Side-chain choices in a minibinder against a DUF3022 domain-containing protein

The target, a DUF3022 domain-containing protein: MDDYQYDCASAEFGELARVICDLFPEQTRFAERADEAGRLLSVHWLAMRFGATPRKTTLDVRFTSAALRRYLALKPMQRARSHAVLRAYVEATLGSLEERHAAGETVPRETTLELGDEFA

The starting minibinder, 94 residues long: GEAFLRELKGYVKKLAGNPSPREGELYDAMQQAIITVARIQATDDPERKARLIRWLARVLRQFGRILAKLDSPKKAAFREFLELVARFHRRVAN

Computed backbone of the complex, before any changes:
């Protein structure tokens, strides 16, 4: 049992969330969303702040329609490469935000990571 | 157990007063580390425990990055905290 929150209508987005969940604190919420730009995995967590209200933070992971279509057409055992790509890109994005923060930069509350042909 | 957590929480108390912005960032990371340690010690689920151990490694890395840039008389105490949690992490990761 993990303490993450999954609000994903599809099994596939739930699995994508589980690929990356340990890159985020417990109680992080993973939500499958859709808008005019397509479908995305939206990741929401609270960053602790000394003497202040915890900061709501969001990473939106968007997939191009073509890449998502190719991913969904893969058999489950063929999805490992796509999962590794997702994880690597999320890890790199979080690492970049951490480095900017350590350098004294104000980092955004919301960040978007877009995945296309590299994903699937 | 509880004794290790009390030791870690002692640093929270010791380091709380009038922080600079950098000290506040380390304080926040310290709180995150303590919560994560507590959850690692409390869980019976091996898969959850493994995920928490990996998360703790990320917290410690971020802590170290911020600490490296700290210019403060408090630096030694933050480093002591980091070393304590890093030893814990090495122990549970094996």
């Amino acid at each position: 049992m993990d303490d993450y929150q999954y609000d994903c209508a599809s099994a596939e987005f739930g699995e994508l969330a589980r690929v990356i969940c340990d890159l985020f604190p417990e109680q992080t919420r993973f939500a499958e969303r859709a808008d005019e730009a397509g479908r995305l995995l939206s990741v929401h967590w609270l960053a602790m702040r000394f003497g202040a209200t915890p900061r709501k933070t969001t990473l939106d992971v968007r997939f191009t329609s073509a890449a998502l279509r190719r991913y969904l057409a893969l058999k489950p055992m063929q999805r490992a490469r796509s999962h590794a790509v997702l994880r690597a890109y999320v890890e790199a994005t979080l690492g970049s935000l951490e480095e900017r923060h350590a350098a004294g930069e104000t980092v955004p509350r919301e960040t978007t990571l877009e995945l296309g042909d590299e994903f699937a | 157990g509880e004794a290790f957590l009390r030791e870690l929480k002692g640093y929270v108390k010791k380091l709380a007063g009038n922080p600079s912005p950098r000290e506040g960032e380390l304080y926040d990371a310290m709180q995150q580390a303590i919560i994560t340690v507590a959850r690692i010690q409390a869980t019976d689920d091996p898969e959850r425990k493994a995920r928490l151990i990996r998360w703790l490694a990320r917290v410690l890395r971020q802590f170290g990055r911020i600490l490296a840039k700290l210019d403060s008389p408090k630096k030694a105490a933050f480093r002591e905290f980091l070393e304590l949690v890093a030893r814990f992490h090495r122990r549970v990761a094996n």

The site on the target has three parts. An acidic loop region, with D3, D22 and E26, surrounds the nonpolar L23, F24 and P25. Another loop presents M48, R49 and F50, and a helix carries E91, E98, E99, H101 and A102. The binder meets them mainly through its second and third helices.

All structures and binding effects here, however plausible, are computed predictions and not measurements. Each round mutates the working design, the best binder so far. Mutated positions always belong to the binder, and target residues are identified as such.

Round 1. W55I/I66N changes a tryptophan lying against target L23, F24 and P25, and an isoleucine touching target A102. For this variant, the interface is predicted to bind worse, so the starting design stays. No reliable pose emerges. Both mutations remove nonpolar surface, and either could be responsible.

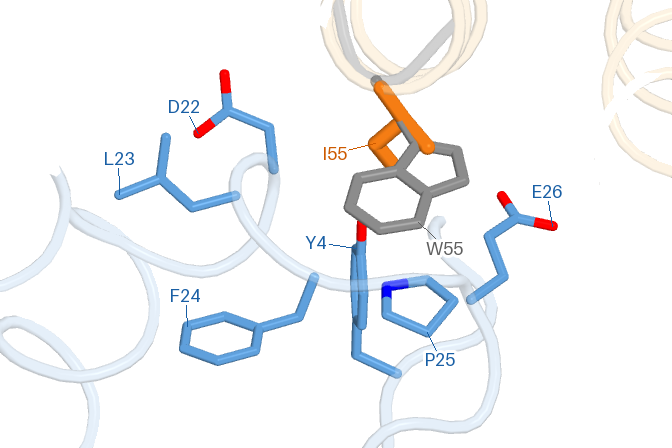
W55I is overlaid on the earlier pose near target L23, F24 and P25, with the old side chain gray, the new one orange and target residues blue. In every panel, a dashed line is a polar contact in that particular model; the text counts only contacts that most of the models share.

Round 2. D28W/W55F changes the same tryptophan and an aspartate that rests on target M48 to F50, hydrogen bonding to the F50 backbone. What this does to predicted binding is improve it greatly, and the variant becomes the working design. F55 keeps the contacts with target L23, F24 and P25, while W28 gives up the hydrogen bond and lies against target M48 and P54. The smaller ring at 55 may fit its patch better, but neither mutation is tested alone.

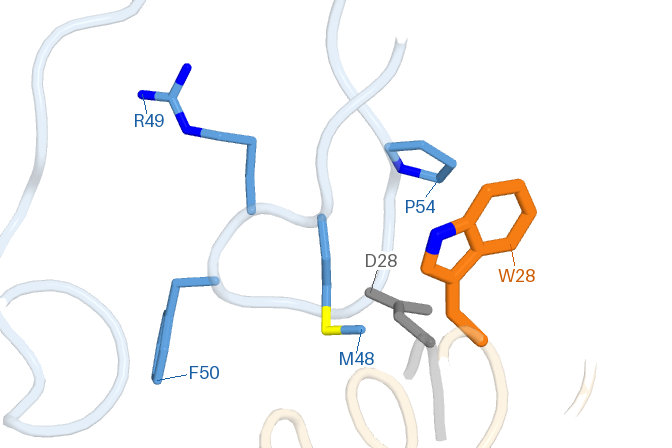
D28W is shown with target M48, R49, F50 and P54.

Round 3. R22V/R39E replaces two arginines, the first hydrogen bonded to the backbone of target A102, the second salt-bridged to target D3 and E26. Put simply, the pair is expected to make the binder stick far less tightly, and it is dropped. The complex cannot be modelled with confidence. Repulsion between E39 and those target acids is a likely cause.

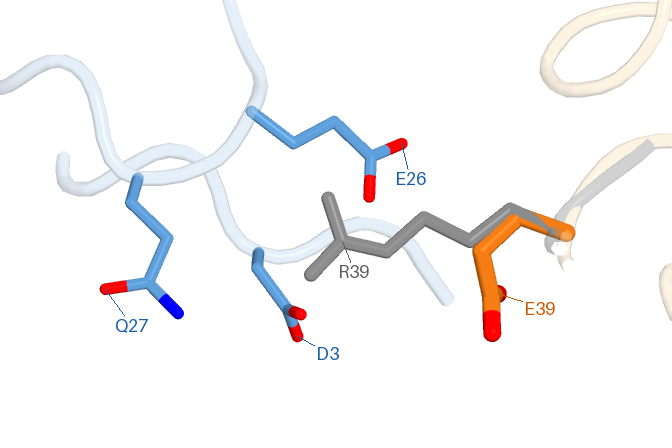
R39E is overlaid on the earlier pose beside target D3, E26 and Q27.

Round 4. R39Y/R48Y exchanges two arginines that both form salt bridges with target E26. Incorporating it is predicted to reduce affinity sharply, so the arginines stay. The binder adopts a different pose, with Y39 against target R81 and V85, and Y48 against target R81 and A120. The lost charge pairs probably help hold the original orientation.

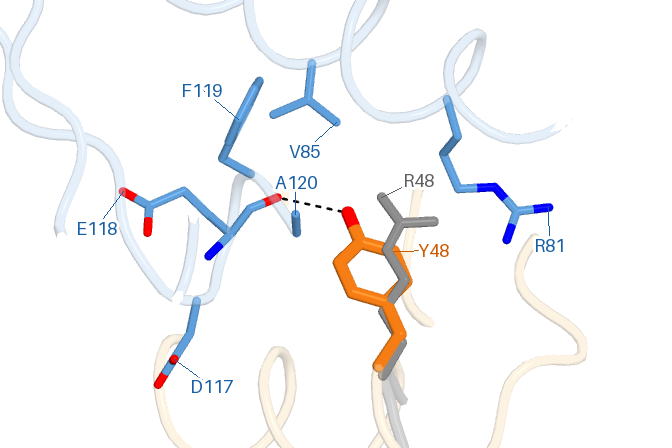
R48Y is shown near target R81, E118 and A120, with the old binder laid onto the new pose.

Round 5. E25D/R51E alters a glutamate touching target M48 and F50, and an arginine that pairs with target D2 and touches target D22. The variant's computed binding falls far below that of the working design, which is kept. Its placement is uncertain, but E51 plausibly suffers from facing an already acidic surface.

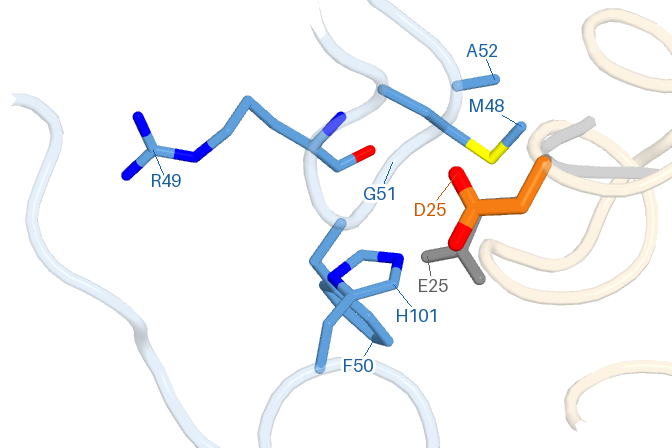
E25D is overlaid on the earlier pose near target M48, F50 and H101.

Round 6. E25Y/Y27L changes that same glutamate and a tyrosine with no steady target contact. The predicted effect is favorable for binding, and both mutations are carried forward. The pose shifts: Y25 lies against target E98, H101 and A102, L27 and A16 meet target F50, and R22 bonds backbone to backbone with target A102. The gain may come from covering the target's helix and its exposed phenylalanine together.

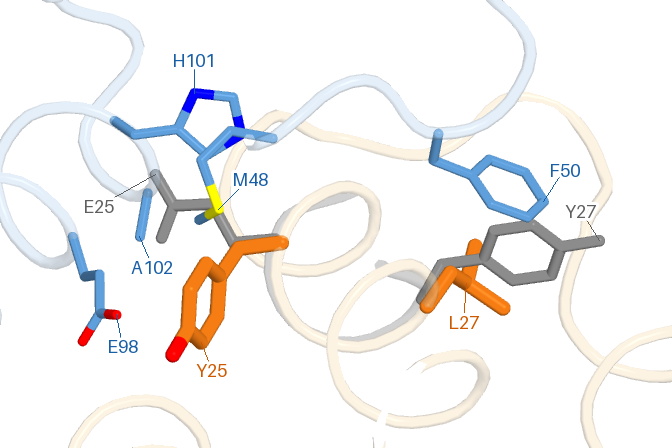
E25Y/Y27L is shown with target F50, E98, H101 and A102, the old binder laid onto the new pose.

Round 7. L27I/Q62R changes the leucine on target F50 and a glutamine that touches target E98 and hydrogen bonds to the backbone of target G95. For this variant, the modelled interface binds worse, and it is set aside. I27 still reaches target F50, and R62 trades the hydrogen bond for salt bridges with target E98 and E99, while Q31 loses its contact with target F50. Salt bridges compete with water and may not repay such losses.

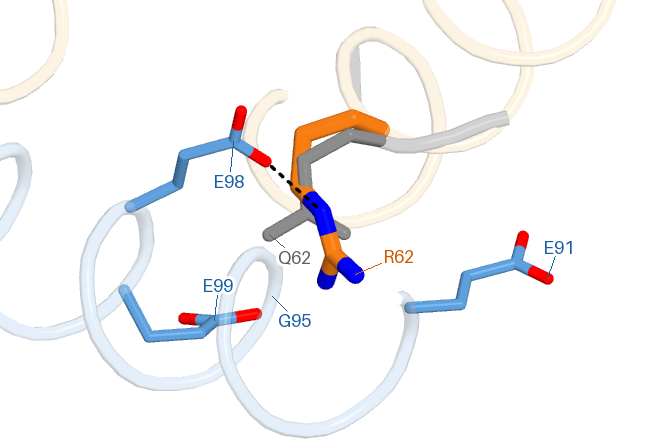
Q62R is shown with target E91, G95, E98 and E99.

Round 8. W28D/R58E replaces a tryptophan on target M48 and R49, and an arginine that lies along target L23, E91 and L94, bonding to the L23 backbone and pairing with target E98. What this does to predicted binding is reduce it severely, so the working design stands. No dependable pose results. E58 would sit between target E91 and E98, where repulsion is likely.

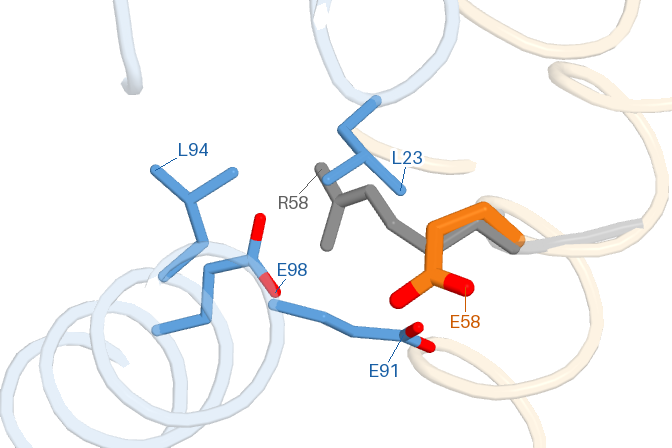
R58E is overlaid on the earlier pose among target L23, E91, L94 and E98.

Round 9. W28D/Q62I again replaces the tryptophan on target M48 and R49, now with the glutamine beside target G95 and E98. Put simply, the binder is predicted to stick about as before, and neither mutation is adopted. D28 hydrogen bonds to target H101 and the backbone of target F50, while I62 touches only target E98. Polar bonds may compensate for the lost ring, which points to R58E as the main problem in round 8.

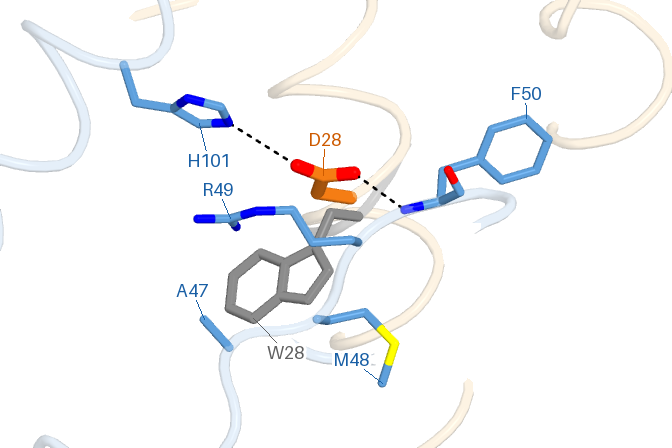
W28D is shown with target M48, R49, F50 and H101.

Round 10. L52Y/R58D changes a leucine resting on target E26 and the arginine paired with target E98. Incorporating it is expected to cut affinity greatly, and it is discarded. The binder finds no well-defined position. An acid at 58 is again suspect, although the bulk of Y52 could contribute.

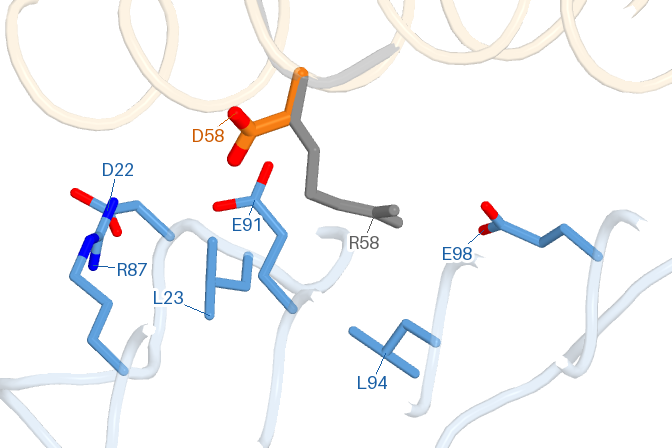
R58D is overlaid on the earlier pose near target L23, E91, L94 and E98.

Round 11. R22M/W28E replaces the arginine on target A102 and the tryptophan on target M48 and R49. The variant's predicted binding outperforms the working design, which it now replaces. M22 keeps the backbone hydrogen bond. E28 lies along target M48 to F50 and hydrogen bonds to target H101 and the target F50 backbone, while Q31, Q32 and I35 close onto target M48. Glutamate's reach may suit this gap between loop and helix, though M22 may share the credit.

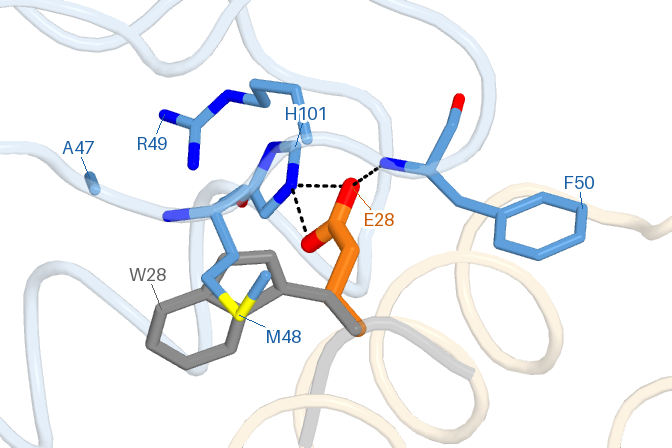
W28E is shown with target M48, R49, F50 and H101.

Round 12. L52S/F55R changes the leucine on target E26 and the phenylalanine covering target D22 to P25. The computed effect is strongly unfavorable for binding, and the pair is rejected. No trustworthy pose is found, perhaps because both new side chains are too polar to replace the lost packing.

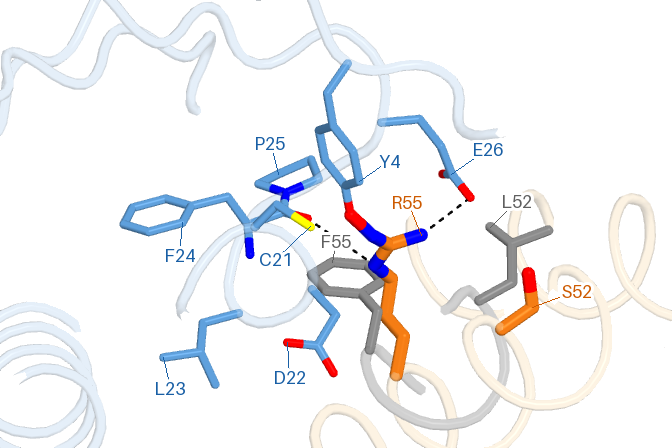
F55R and L52S are shown with target Y4 and C21 to E26.

Round 13. E28L/F55S alters that phenylalanine and the glutamate bonded to target F50 and H101. For this variant, the interface is predicted to bind far worse, so nothing is carried forward. L28 stays on its loop without hydrogen bonds, and Q31, Q32 and I35 leave target M48. S55 bonds to the backbone of target D22 but no longer covers the nonpolar patch. Each position seems to receive the chemistry that suits the other.

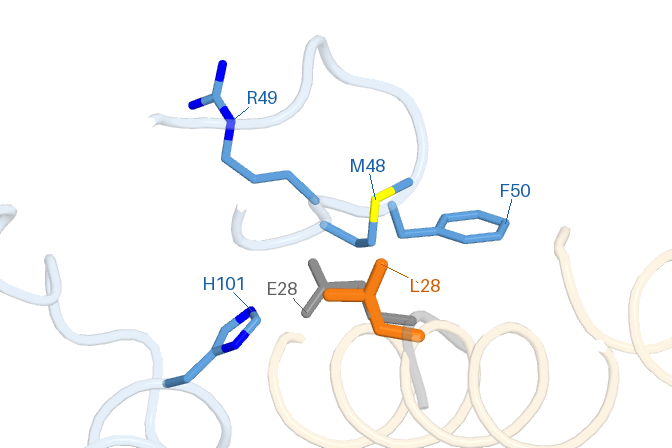
E28L is shown with target M48, R49, F50 and H101.

Round 14. P21V/F55H changes a proline touching target G104 and, again, the ring over target D22 to P25. What this does to modelled binding is weaken it greatly, and the working design remains. The pose is unresolved. Histidine may be too polar here despite being aromatic, though losing the proline could also matter.

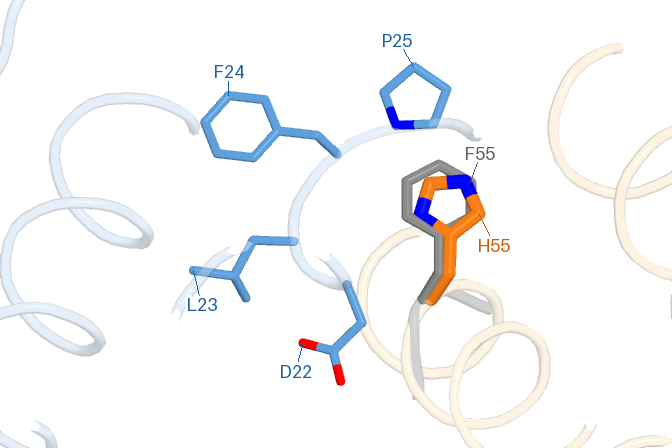
F55H is overlaid on the earlier pose beside target D22, L23, F24 and P25.

Round 15. E28W/L52H replaces the glutamate linking target F50 and H101, and the leucine on target E26. Put simply, the binder is expected to stick much less tightly, and the variant is dropped. H52 hydrogen bonds to target D3 and E26, and W28 to the backbone of target M48. However, the bond to target H101 disappears, and Q31, Q32 and I35 again leave target M48, suggesting that E28 helps seat their helix.

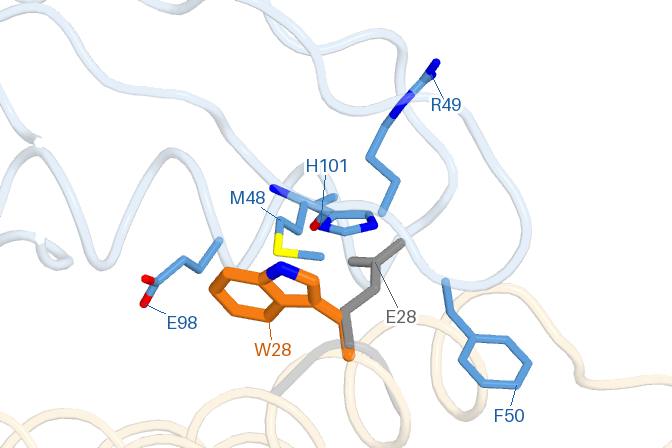
E28W is shown with target M48, R49, F50 and H101.

Round 16. R51D/Q62K changes an arginine that only grazes target Y4, C21 and D22, and the glutamine bonded to target G95. Incorporating it is predicted to lower affinity steeply, so neither mutation is kept. No convincing pose appears. Charge acts at a distance, so D51 may be repelled even without close contact, and K62 may share the drawback of R62.

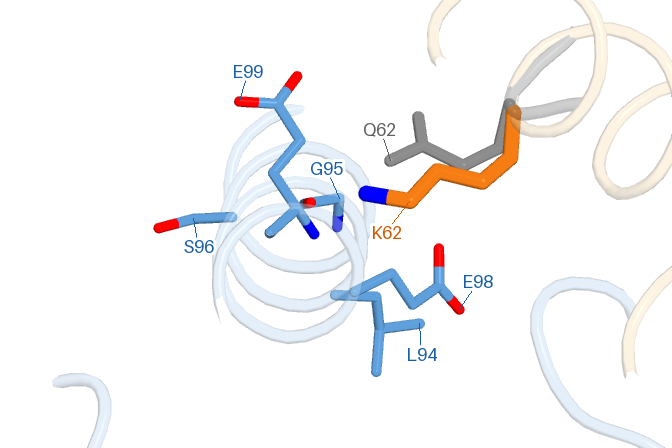
Q62K is overlaid on the earlier pose near target G95, E98 and E99.

Round 17. M22I/Q32L alters a methionine whose backbone bonds to target A102 and a glutamine against target M48. The variant's computed binding underperforms the working design by a wide margin, and it is set aside. There is no reliable pose, and the earlier contacts do not explain so large a loss.

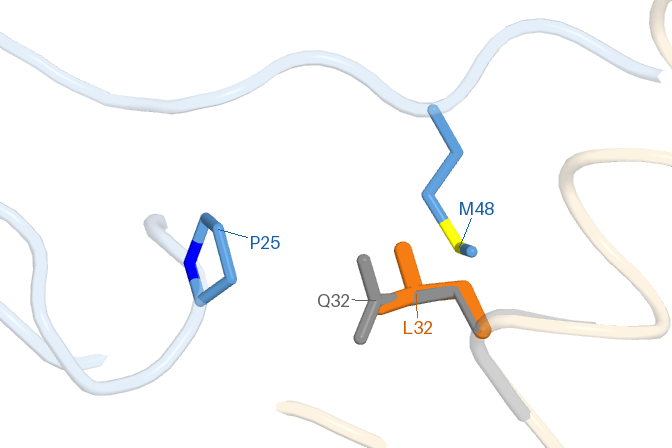
Q32L is overlaid on the earlier pose beside target P25 and M48.

Round 18. E28D/R39K shortens the acid bonded to target F50 and H101, and swaps the base paired with target E26. The predicted effect is roughly neutral for binding, and the working design is unchanged. D28 keeps the hydrogen bonds and adds a salt bridge with target R49, while K39 still pairs with target E26. Preserving charge appears to be enough for this pair.

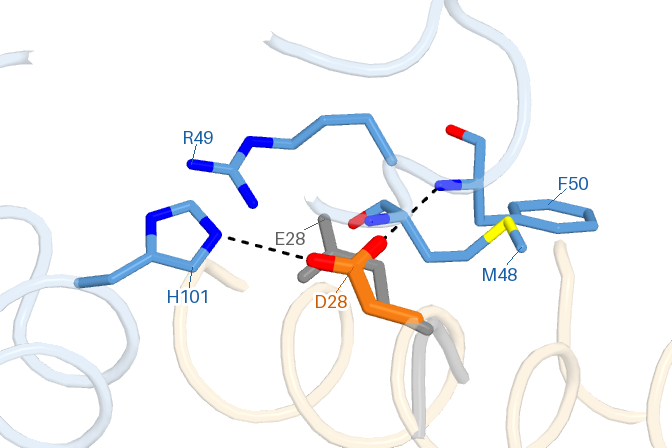
E28D is shown with target M48, R49, F50 and H101.

Round 19. M22V/R58W changes the methionine at target A102 and the arginine spanning target L23, E91, L94 and E98. For this variant, the interface is predicted to bind about the same, so the working design stays. V22 keeps the backbone bond, which needs no particular side chain. W58 loses the arginine's polar bonds but still lies on target L23, E91 and L94, and R65 gains a salt bridge with target E99. Packing can apparently stand in for positive charge at 58.

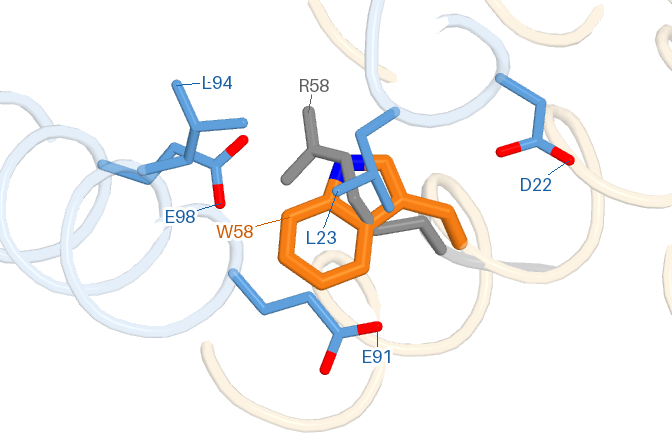
R58W is shown with target L23, E91, L94 and E98.

The best design overall is that of round 11. It carries R22M/E25Y/Y27L/D28E/W55F relative to the start and is predicted to bind far better, with a confidently modelled interface.

Its sequence: GEAFLRELKGYVKKLAGNPSPMEGYLLEAMQQAIITVARIQATDDPERKARLIRFLARVLRQFGRILAKLDSPKKAAFREFLELVARFHRRVAN

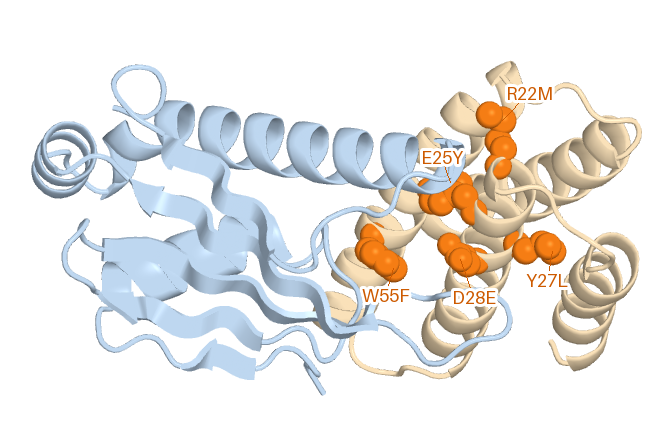
The whole final complex is shown with the target pale blue, the binder pale orange and side chains that differ from the start as orange spheres.

Since every mutation comes paired with another, the target's preferences at single positions are inferences. The predictions favor a nonpolar ring, best phenylalanine, at binder position 55 over target L23, F24 and P25, with leucine nearby at 52. They favor glutamate or aspartate at 28, bonding to target H101 and the target F50 backbone, supported by tyrosine at 25 and leucine at 27. They also favor positive side chains at 39 and 48 facing target E26, a large one such as arginine or tryptophan at 58, and an uncharged one such as glutamine at 62. They argue against acids at 39, 51 and 58, polar replacements at 52 and 55, and trading the hydrogen bonds of E28 for nonpolar bulk.